# Fitting a minibinder to single-stranded DNA-binding protein

The surface this binder covers on single-stranded DNA-binding protein has three parts: a largely nonpolar face of β-strands, the loop leaving the last strand, and a C-terminal tail rich in isoleucine. The binder is a 70-residue chain with three helices. All structures and binding outcomes here are computed, and none has been measured.

Target: MAKGFSQAVVMGNLVRDPETKQTNSGHSVTGFTLAVNGRNDDVAYIDCTAWNKGGETIAQYLHKGDPLLVSGRLNQSRWQDKDGNNRSRIDVVVDEFAFIGGKNNSDGSSTQTAPQANYDEPAPVSSINIADIPF

Starting binder: SLAYDERRVRSIMEQFVVVARGTVENGGSPERIEAAFLFFLRVNRLSPRQRRMARRLYRRILAALEREQQ

This is the structural model for those sequences.
Amino acid sequence: MAKGFSQAVVMGNLVRDPETKQTNSGHSVTGFTLAVNGRNDDVAYIDCTAWNKGGETIAQYLHKGDPLLVSGRLNQSRWQDKDGNNRSRIDVVVDEFAFIGGKNNSDGSSTQTAPQANYDEPAPVSSINIADIPF
Amino acid sequence: SLAYDERRVRSIMEQFVVVARGTVENGGSPERIEAAFLFFLRVNRLSPRQRRMARRLYRRILAALEREQQ
Repeated sequence: MAKGFSQAVVMGNLVRDPETKQTNSGHSVTGFTLAVNGRNDDVAYIDCTAWNKGGETIAQYLHKGDPLLVSGRLNQSRWQDKDGNNRSRIDVVVDEFAFIGGKNNSDGSSTQTAPQANYDEPAPVSSINIADIPF
Repeated sequence: SLAYDERRVRSIMEQFVVVARGTVENGGSPERIEAAFLFFLRVNRLSPRQRRMARRLYRRILAALEREQQ
């Protein structure tokens, strides 16, 4: 019997610095949110979770405003809040990621200067049309 | 079918174009652009034929990006 699956591929900019926490079992978990600009000024805020070394690497090199490309599966959390209301949250659990920005910051300096990419720039507009390129 | 492969590869590579342009705009190196391309090959689990098709578009996209940076 086939198990279900999900996959999301997301590119966006971190809305704040990633946060890494340690679990009691010795694992680490890193949380962050990507702002994904769409057409016509739409912005999606995609919550992401990265476990262990992948997450630690993201937190080490990236800060608010930095771009990131991720792929992962969707996870849904459900709970009741203090008032008894049912709550739920969907996040992307990162399986793969790729750095997008410049490479001149191998020790963390670039992550400290990344806030300058935090200004409101227009969504990328592709001038490259591949619809007619032959294979 | 070949038609299916062509449509799938184009759809995936249209996403890659957005990422490649974003990489250039954020000061990323050609190595970062290539890493992003390989990311798309892995996460989309392309067949060998689909990978060859994707690589042909990749070369054209790189050439176009280089012309824009002049």

Each design mutates the baseline, meaning the best binder so far, and is compared with it.

## Design 1: Ala35Asp

Binder Ala35, in helix 2, has no steady contact with the target. With Ala35Asp, the binder is predicted to bind more tightly, and it becomes the baseline. The aspartate only grazes target Ala98, and binder Val43 loses a backbone hydrogen bond to target Gln7, so the contacts do not explain the gain.

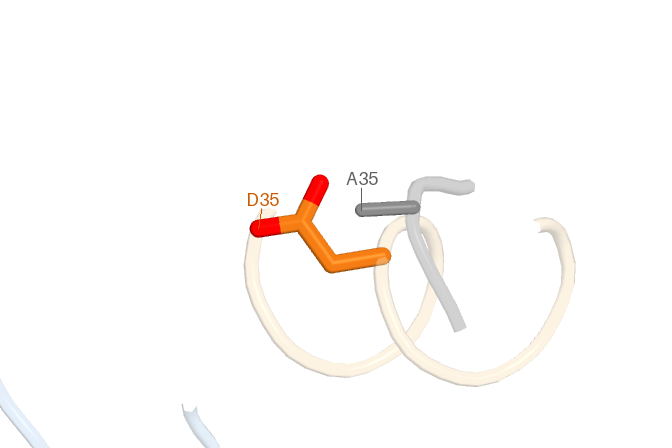
Ala35Asp, with the old side chain gray and the new one orange; target residues, blue in the close-ups, are too distant to appear here. These views use one predicted model apiece and draw its polar contacts as dashes; only those that persist from model to model count as bonds in the text.

## Design 2: Asn26Leu

Binder Asn26, in helix 1, hydrogen-bonds to target Asn13 and rests on target Pro67. The predicted consequence of Asn26Leu is greatly weakened binding. Leucine keeps Pro67 and makes a backbone hydrogen bond with target Gly102, but its side chain cannot bond to Asn13. The position probably suits a polar amide better than a hydrocarbon.

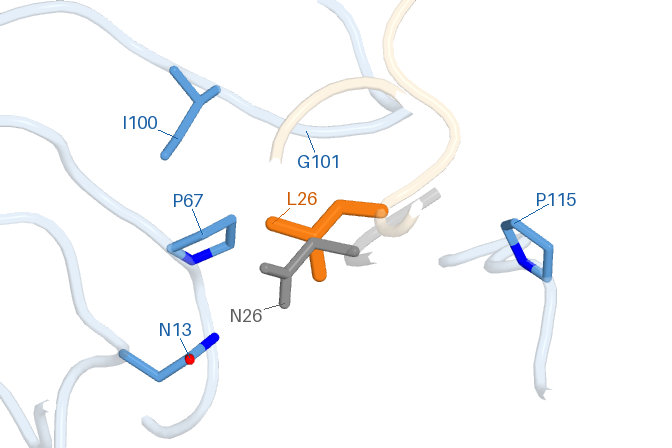
Asn26Leu among target Asn13, Pro67, Ile100, Gly101 and Pro115.

## Design 3: Glu25Asp, Gly28Ile and Arg56Asn

Binder Glu25 (helix 1) has no steady partner, Gly28 (the following loop) brushes target Ile100, Gly101 and Gly102, and Arg56 (helix 3) lies against target Phe135 and hydrogen-bonds to its backbone. Together the mutations appear unfavorable to predicted binding.

Asp25 remains unengaged, Ile28 presses on target Ile100 and Gly101, and the shorter Asn56 hardly reaches Phe135. Contacts are gained and lost elsewhere, with binder Asn26 leaving target Pro67. Crowding at the loop or loss of the arginine's reach could each contribute.

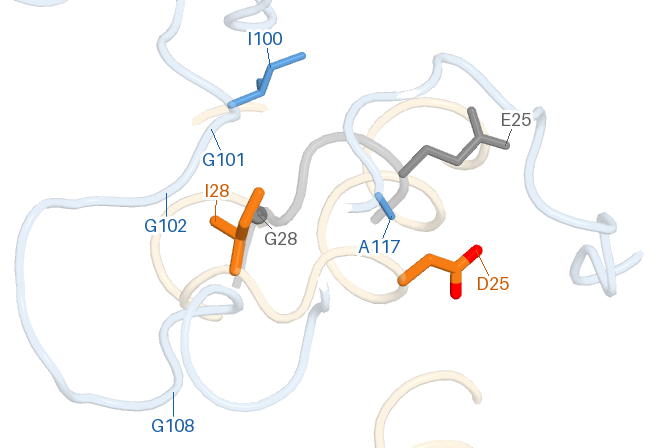
Gly28Ile and Glu25Asp near target Ile100, Gly101, Gly102, Gly108 and Ala117.

## Design 4: Gly28Met

Here binder Gly28, which skims the target's Ile100–Gly102 stretch, changes alone. The Gly28Met form is predicted to grip the target far less tightly. Methionine finds no steady partner, and binder Asn26 again leaves target Pro67. This turn may need glycine's small size or its unusual backbone freedom, which neither methionine nor isoleucine offers.

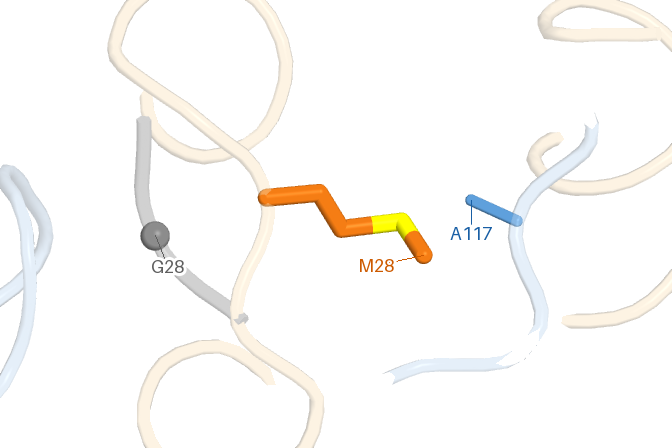
Gly28Met near target Ala117, with the old binder laid onto the new pose.

## Design 5: Val19Trp, Arg21Lys and Arg32Trp

In helix 1, binder Val19 sits on target Met11 and Leu69, and Arg21 hydrogen-bonds to target Ser126. In helix 2, Arg32 lies along target Phe99 and Ile100 and bonds to the Gly101 backbone. Once these mutations are introduced, the predicted interaction weakens sharply.

No reliable bound arrangement emerges, so the new contacts are unknown. Two bulky tryptophans may simply not fit, though no one mutation can be blamed.

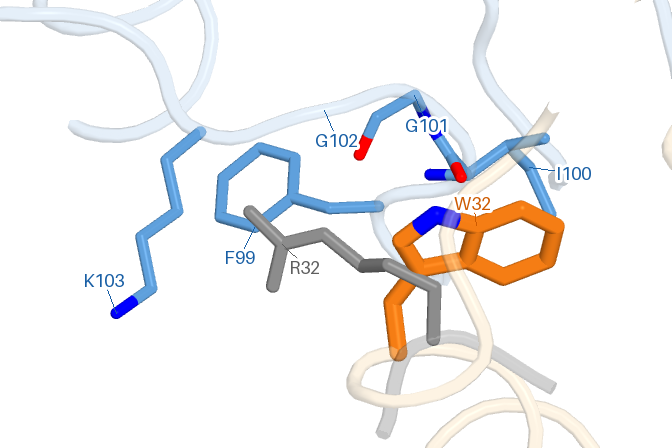
Arg32Trp laid onto the earlier design's pose, beside target Phe99 through Lys103.

## Design 6: Thr23Val and Met53Leu

Binder Thr23 (helix 1) touches target Ile100, and Met53 (helix 3) touches target Phe135. The pair is a predicted improvement and becomes the baseline.

Both new residues keep those partners. Binder Val43 regains its bond to target Gln7, and binder Arg60 engages target Pro134, while Arg10 and Ile61 of the binder each give up a tail contact. Valine replaces threonine's hydroxyl with a methyl, plausibly suiting the nonpolar Ile100, and leucine is less flexible than methionine. Either could account for the gain.

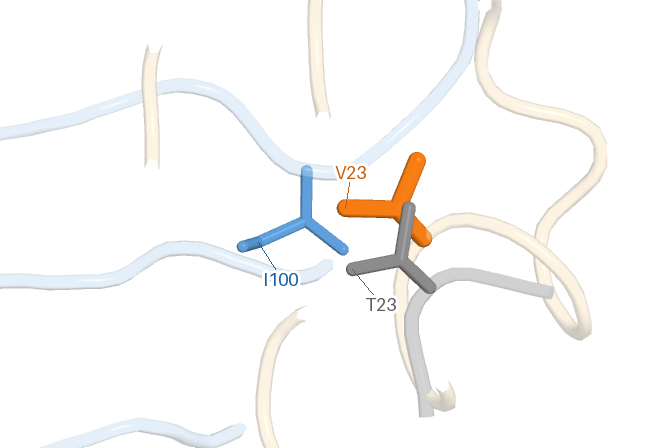
Thr23Val beside target Ile100.

## Design 7: Leu38Gln

Binder Leu38, in helix 2, makes no lasting target contact. With Leu38Gln, the binder is predicted to bind about as tightly as the baseline, which stays in place. Glutamine is equally unengaged, which probably explains why the added polarity matters so little.

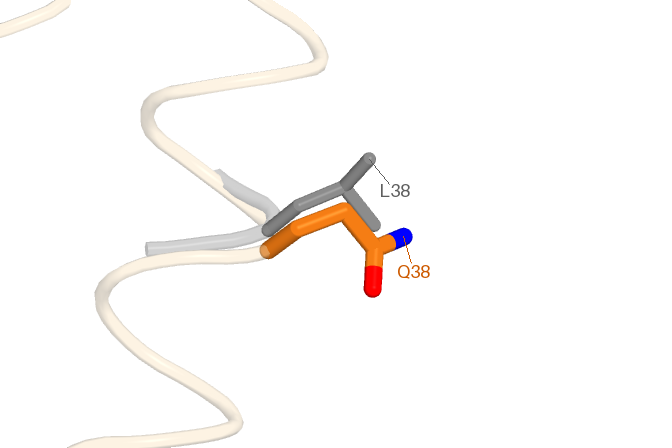
Leu38Gln, with no target residue close enough to draw.

## Design 8: Val9Pro, Arg21Gly and Arg32Pro

Binder Val9 (helix 1) meets target Phe135, and Arg21 now meets target Ile128. Binder Arg32 lies against target Phe99, Ile100 and Lys103 while bonding to Gly101. The computed consequence is much weaker binding, and no dependable complex is found.

Proline lacks the backbone NH that helical hydrogen bonding uses, and glycine loosens helices. These mutations may therefore damage the fold as well as remove contacts.

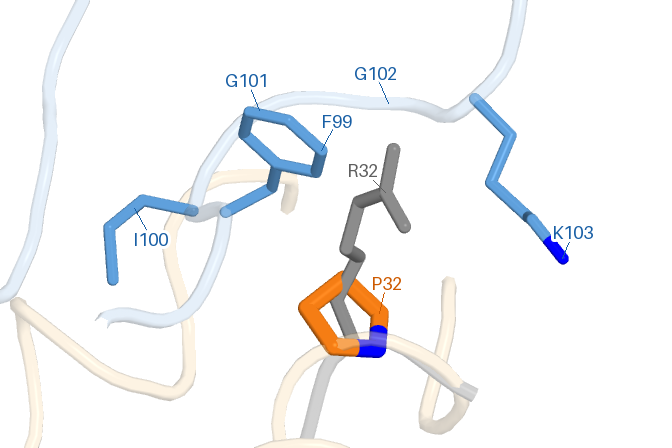
Arg32Pro laid onto the earlier design's pose, beside target Phe99 through Lys103.

## Design 9: Arg32Met

Binder Arg32, with its loop contacts and its bond to the target Gly101 backbone, now changes alone. Arg32Met appears unfavorable to predicted binding. Methionine lies against target Phe99, Ile100 and Gly101, but loses Lys103 and the hydrogen bond. It mimics arginine's nonpolar stem, which suggests that the missing polar tip matters.

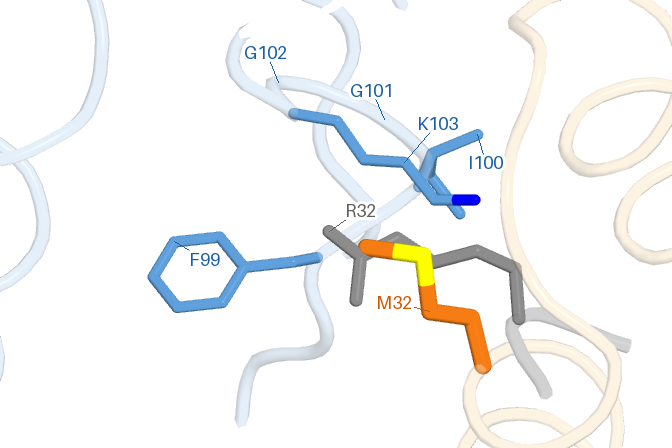
Arg32Met beside target Phe99 through Lys103.

## Design 10: Gln50Glu

Binder Gln50, in helix 3, has no regular target partner. The Gln50Glu form is predicted to grip about as tightly, and the baseline is retained. Glutamate also finds no partner, so its charge probably lies too far from the interface to count.

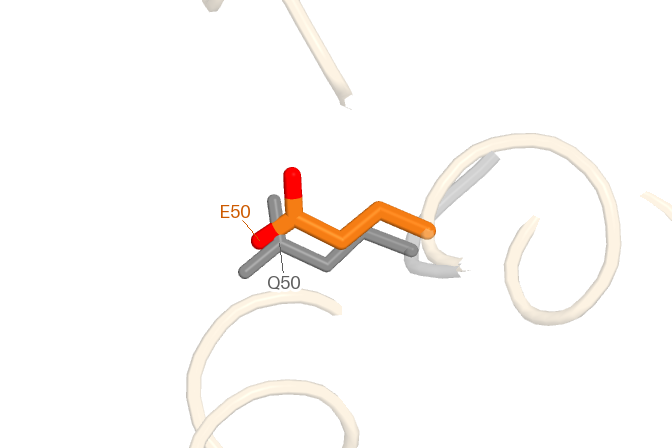
Gln50Glu, with no target residue near enough to show.

## Design 11: Val23Ile, Phe39Asn and Leu57Met

Binder Val23 touches target Ile100, and Leu57 (helix 3) touches target Ile130, Ile133 and Phe135. Binder Phe39 (helix 2) spreads across target Val9, Leu69, Val70, Ser71, Glu96, Phe97 and Ala98. With all three mutations in place, the predicted interaction weakens greatly.

The binder has no trustworthy placement. Exchanging a broad aromatic ring for a small polar amide is the likeliest cause, although the two milder mutations cannot be cleared.

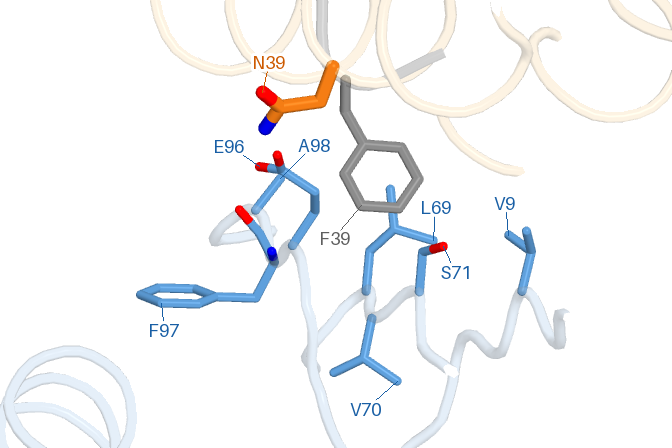
Phe39Asn laid onto the earlier design's pose, facing target Val9, Leu69 through Ser71, and Glu96 through Ala98.

## Design 12: Met13Tyr and Phe39Val

Binder Met13 (helix 1) contacts target Ile130, while Phe39 covers the strand face. This pair is a large predicted regression.

Tyr13 keeps Ile130, but Val39 reaches only target Leu69, and binder Val43 loses target Ser71 and Glu96. New contacts from binder Asn26 and Phe40 do not appear to compensate. Nonpolar character alone seems insufficient at position 39, where the ring's breadth probably matters, though tyrosine may share the blame.

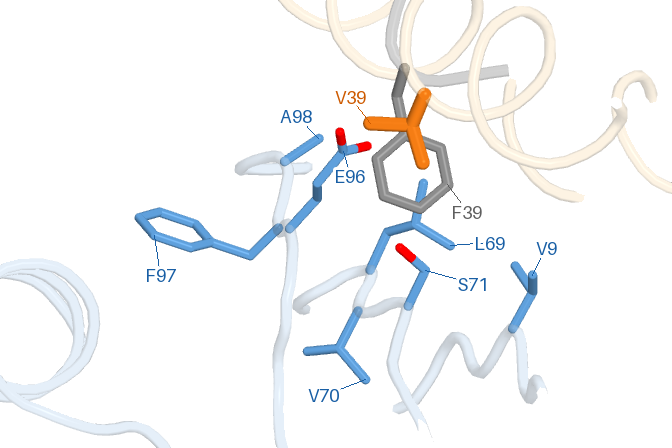
Phe39Val facing target Val9, Leu69 through Ser71, and Glu96 through Ala98.

## Design 13: Val17Leu, Gly22Ala and Leu41Val

In helix 1, binder Val17 touches target Ile128 and Gly22 grazes target Ile100. Binder Leu41, in helix 2, has no steady target contact. The resulting binder is predicted to bind more tightly and becomes the baseline.

Leu17 spans target Ile128 and Ile130, Ala22 reaches target Met11, and Val41 stays unengaged. Binder Asn26 gains a backbone bond with target Gly102. Leucine and alanine may fill small nonpolar gaps, and both favor helices more than their predecessors, but the credit cannot be divided.

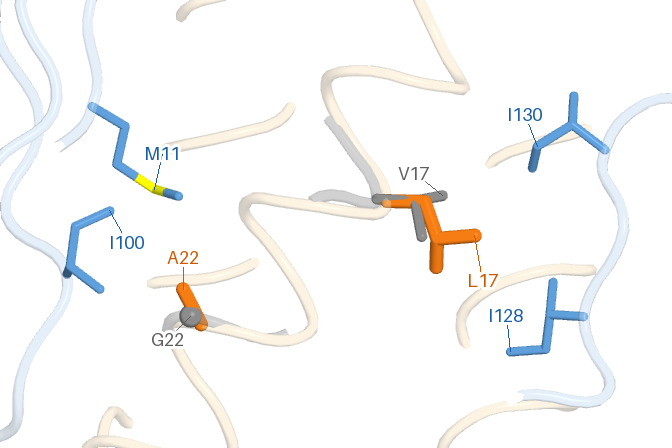
Val17Leu and Gly22Ala among target Met11, Ile100, Ile128 and Ile130.

## Design 14: Glu14Leu

Binder Glu14, in helix 1, lies against target Ile130. The predicted consequence of Glu14Leu is weakened binding. Leucine keeps that contact, while binder Asn26 loses its bond with target Gly102. The local contacts offer no clear explanation, but a nonpolar neighbor does not guarantee that a more nonpolar side chain will help.

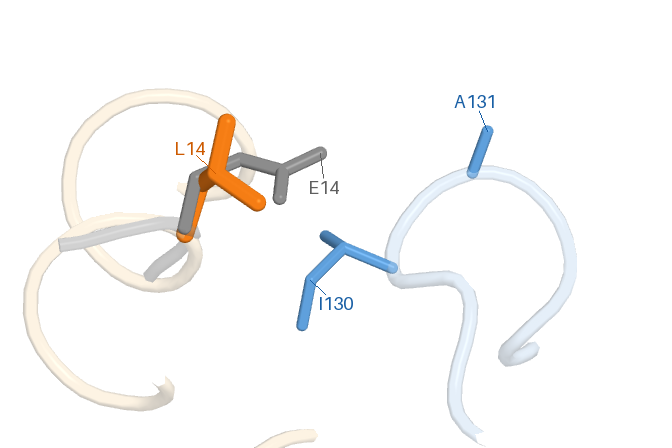
Glu14Leu beside target Ile130 and Ala131.

## Design 15: Glu25Arg

Binder Glu25 still has no steady target partner. Glu25Arg appears unfavorable to predicted binding. Arginine makes no lasting contact either, so the contacts leave this result unexplained. Reversing the charge could have a longer-range electrostatic effect.

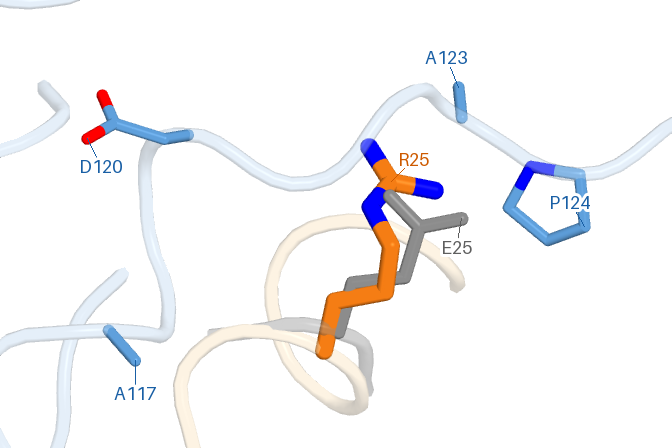
Glu25Arg near target Ala117, Asp120, Ala123 and Pro124.

## Design 16: Ala22Trp

Binder Ala22 rests on target Met11. The Ala22Trp form is predicted to grip less tightly. Tryptophan touches target Met11, Pro67 and Ile100, but binder Asn26 loses both Pro67 and its bond with Gly102. A space that accommodates a methyl group probably cannot take an indole without displacing the neighbors.

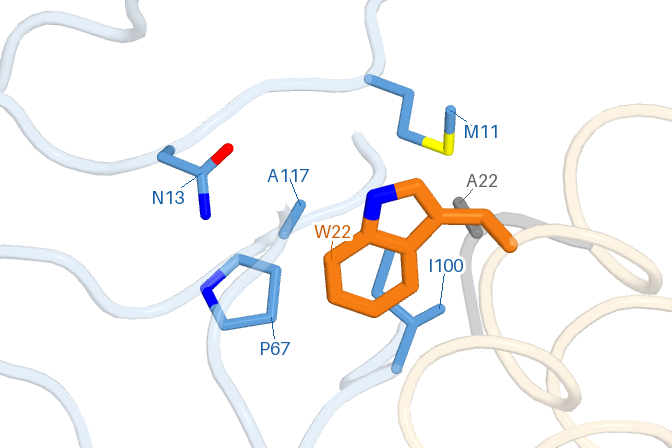
Ala22Trp among target Met11, Asn13, Pro67, Ile100 and Ala117.

## Design 17: Val43Ile and Arg60Asn

Binder Val43 (helix 2) contacts target Ser71 and Glu96 and makes a backbone bond to Gln7. Binder Arg60 (helix 3) contacts target Ile133 and Pro134 and bonds to the latter's backbone. Once both mutations are introduced, the predicted interaction persists about unaltered, and the baseline stays.

Ile43 adds target Val9 but loses Gln7. Asn60 keeps Ile133 and the hydrogen bond, though it no longer lies against Pro134. Elsewhere, binder Ile61 gains target Ile133 and binder Asn26 loses its Gly102 bond. Gains and losses may roughly cancel.

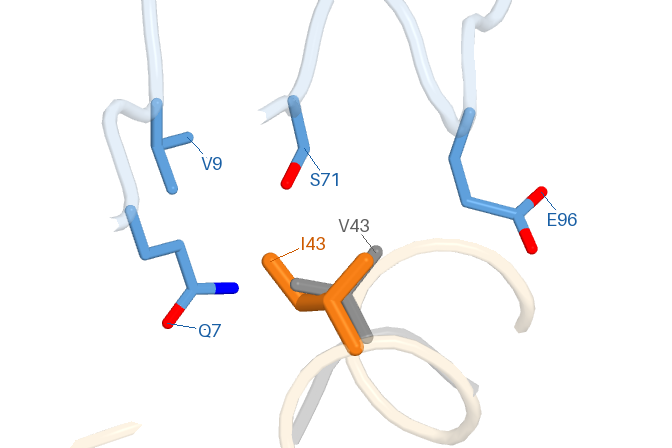
Val43Ile among target Gln7, Val9, Ser71 and Glu96.

## Design 18: Glu6Val, Arg32Ser and Ala64Asn

Binder Glu6 (helix 1) meets target Phe135, Ala64 (helix 3) meets target Ile128, and Arg32 rests on target Phe99 and bonds to Gly101. The combination is a large predicted regression.

Val6 and Asn64 keep their partners, but Ser32 scarcely reaches Phe99 and loses the Gly101 bond. Binder Asn26 leaves target Pro67, and binder Arg60 loses its bond to target Pro134. Losing arginine probably contributes, as it does with methionine, and a polar amide against Ile128 may add to the cost.

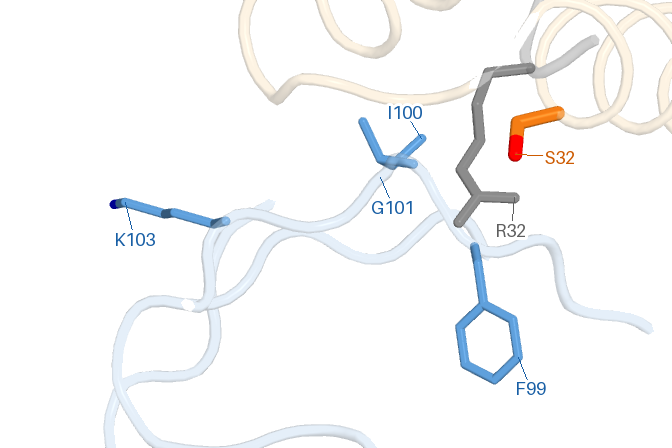
Arg32Ser beside target Phe99, Ile100, Gly101 and Lys103.

## The final binder

The best binder overall is design 13, which carries Val17Leu, Gly22Ala, Thr23Val, Ala35Asp, Leu41Val and Met53Leu. It is predicted to bind far better than the starting binder, and its interface is modelled with confidence.

Final binder: SLAYDERRVRSIMEQFLVVARAVVENGGSPERIEDAFLFFVRVNRLSPRQRRLARRLYRRILAALEREQQ

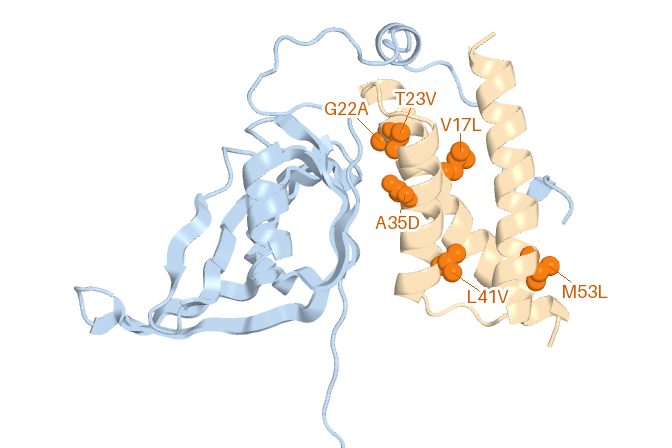
The whole final complex, with the target pale blue, the binder pale orange and side chains that differ from the start as orange spheres.

## What this target wants from a binder

On the strand face, the predictions favor a broad aromatic side chain at binder position 39. Beside it, binder Val19, Ala22, Phe40 and Val43 supply nonpolar cover, and Arg42 forms a salt bridge with target Glu96.

Around the target's loop, they favor asparagine at binder position 26, glycine at 28, and arginine at 32, which both lies along Phe99 and bonds to the Gly101 backbone. Single mutations support all three choices. Binder Val23 offers a compact nonpolar partner for target Ile100.

The target's tail, with Ile128, Ile130, Ile133 and Phe135, is best met in these models by aliphatic side chains at binder positions 9, 17, 53, 57, 61, 64 and 65, with Arg10 and Arg60 bonding to its backbone. Most of these assignments rest on contacts or combined mutations.

The predictions also favor aspartate at binder position 35 and keeping glutamate at 14 and 25, for reasons the contacts do not reveal, while 38 and 50 tolerate the polar mutations tried. They argue against bulk at 22 or 28, a small side chain at 39, stripping the hydrogen-bonding groups from 26 or 32, and, more tentatively, prolines in the helices.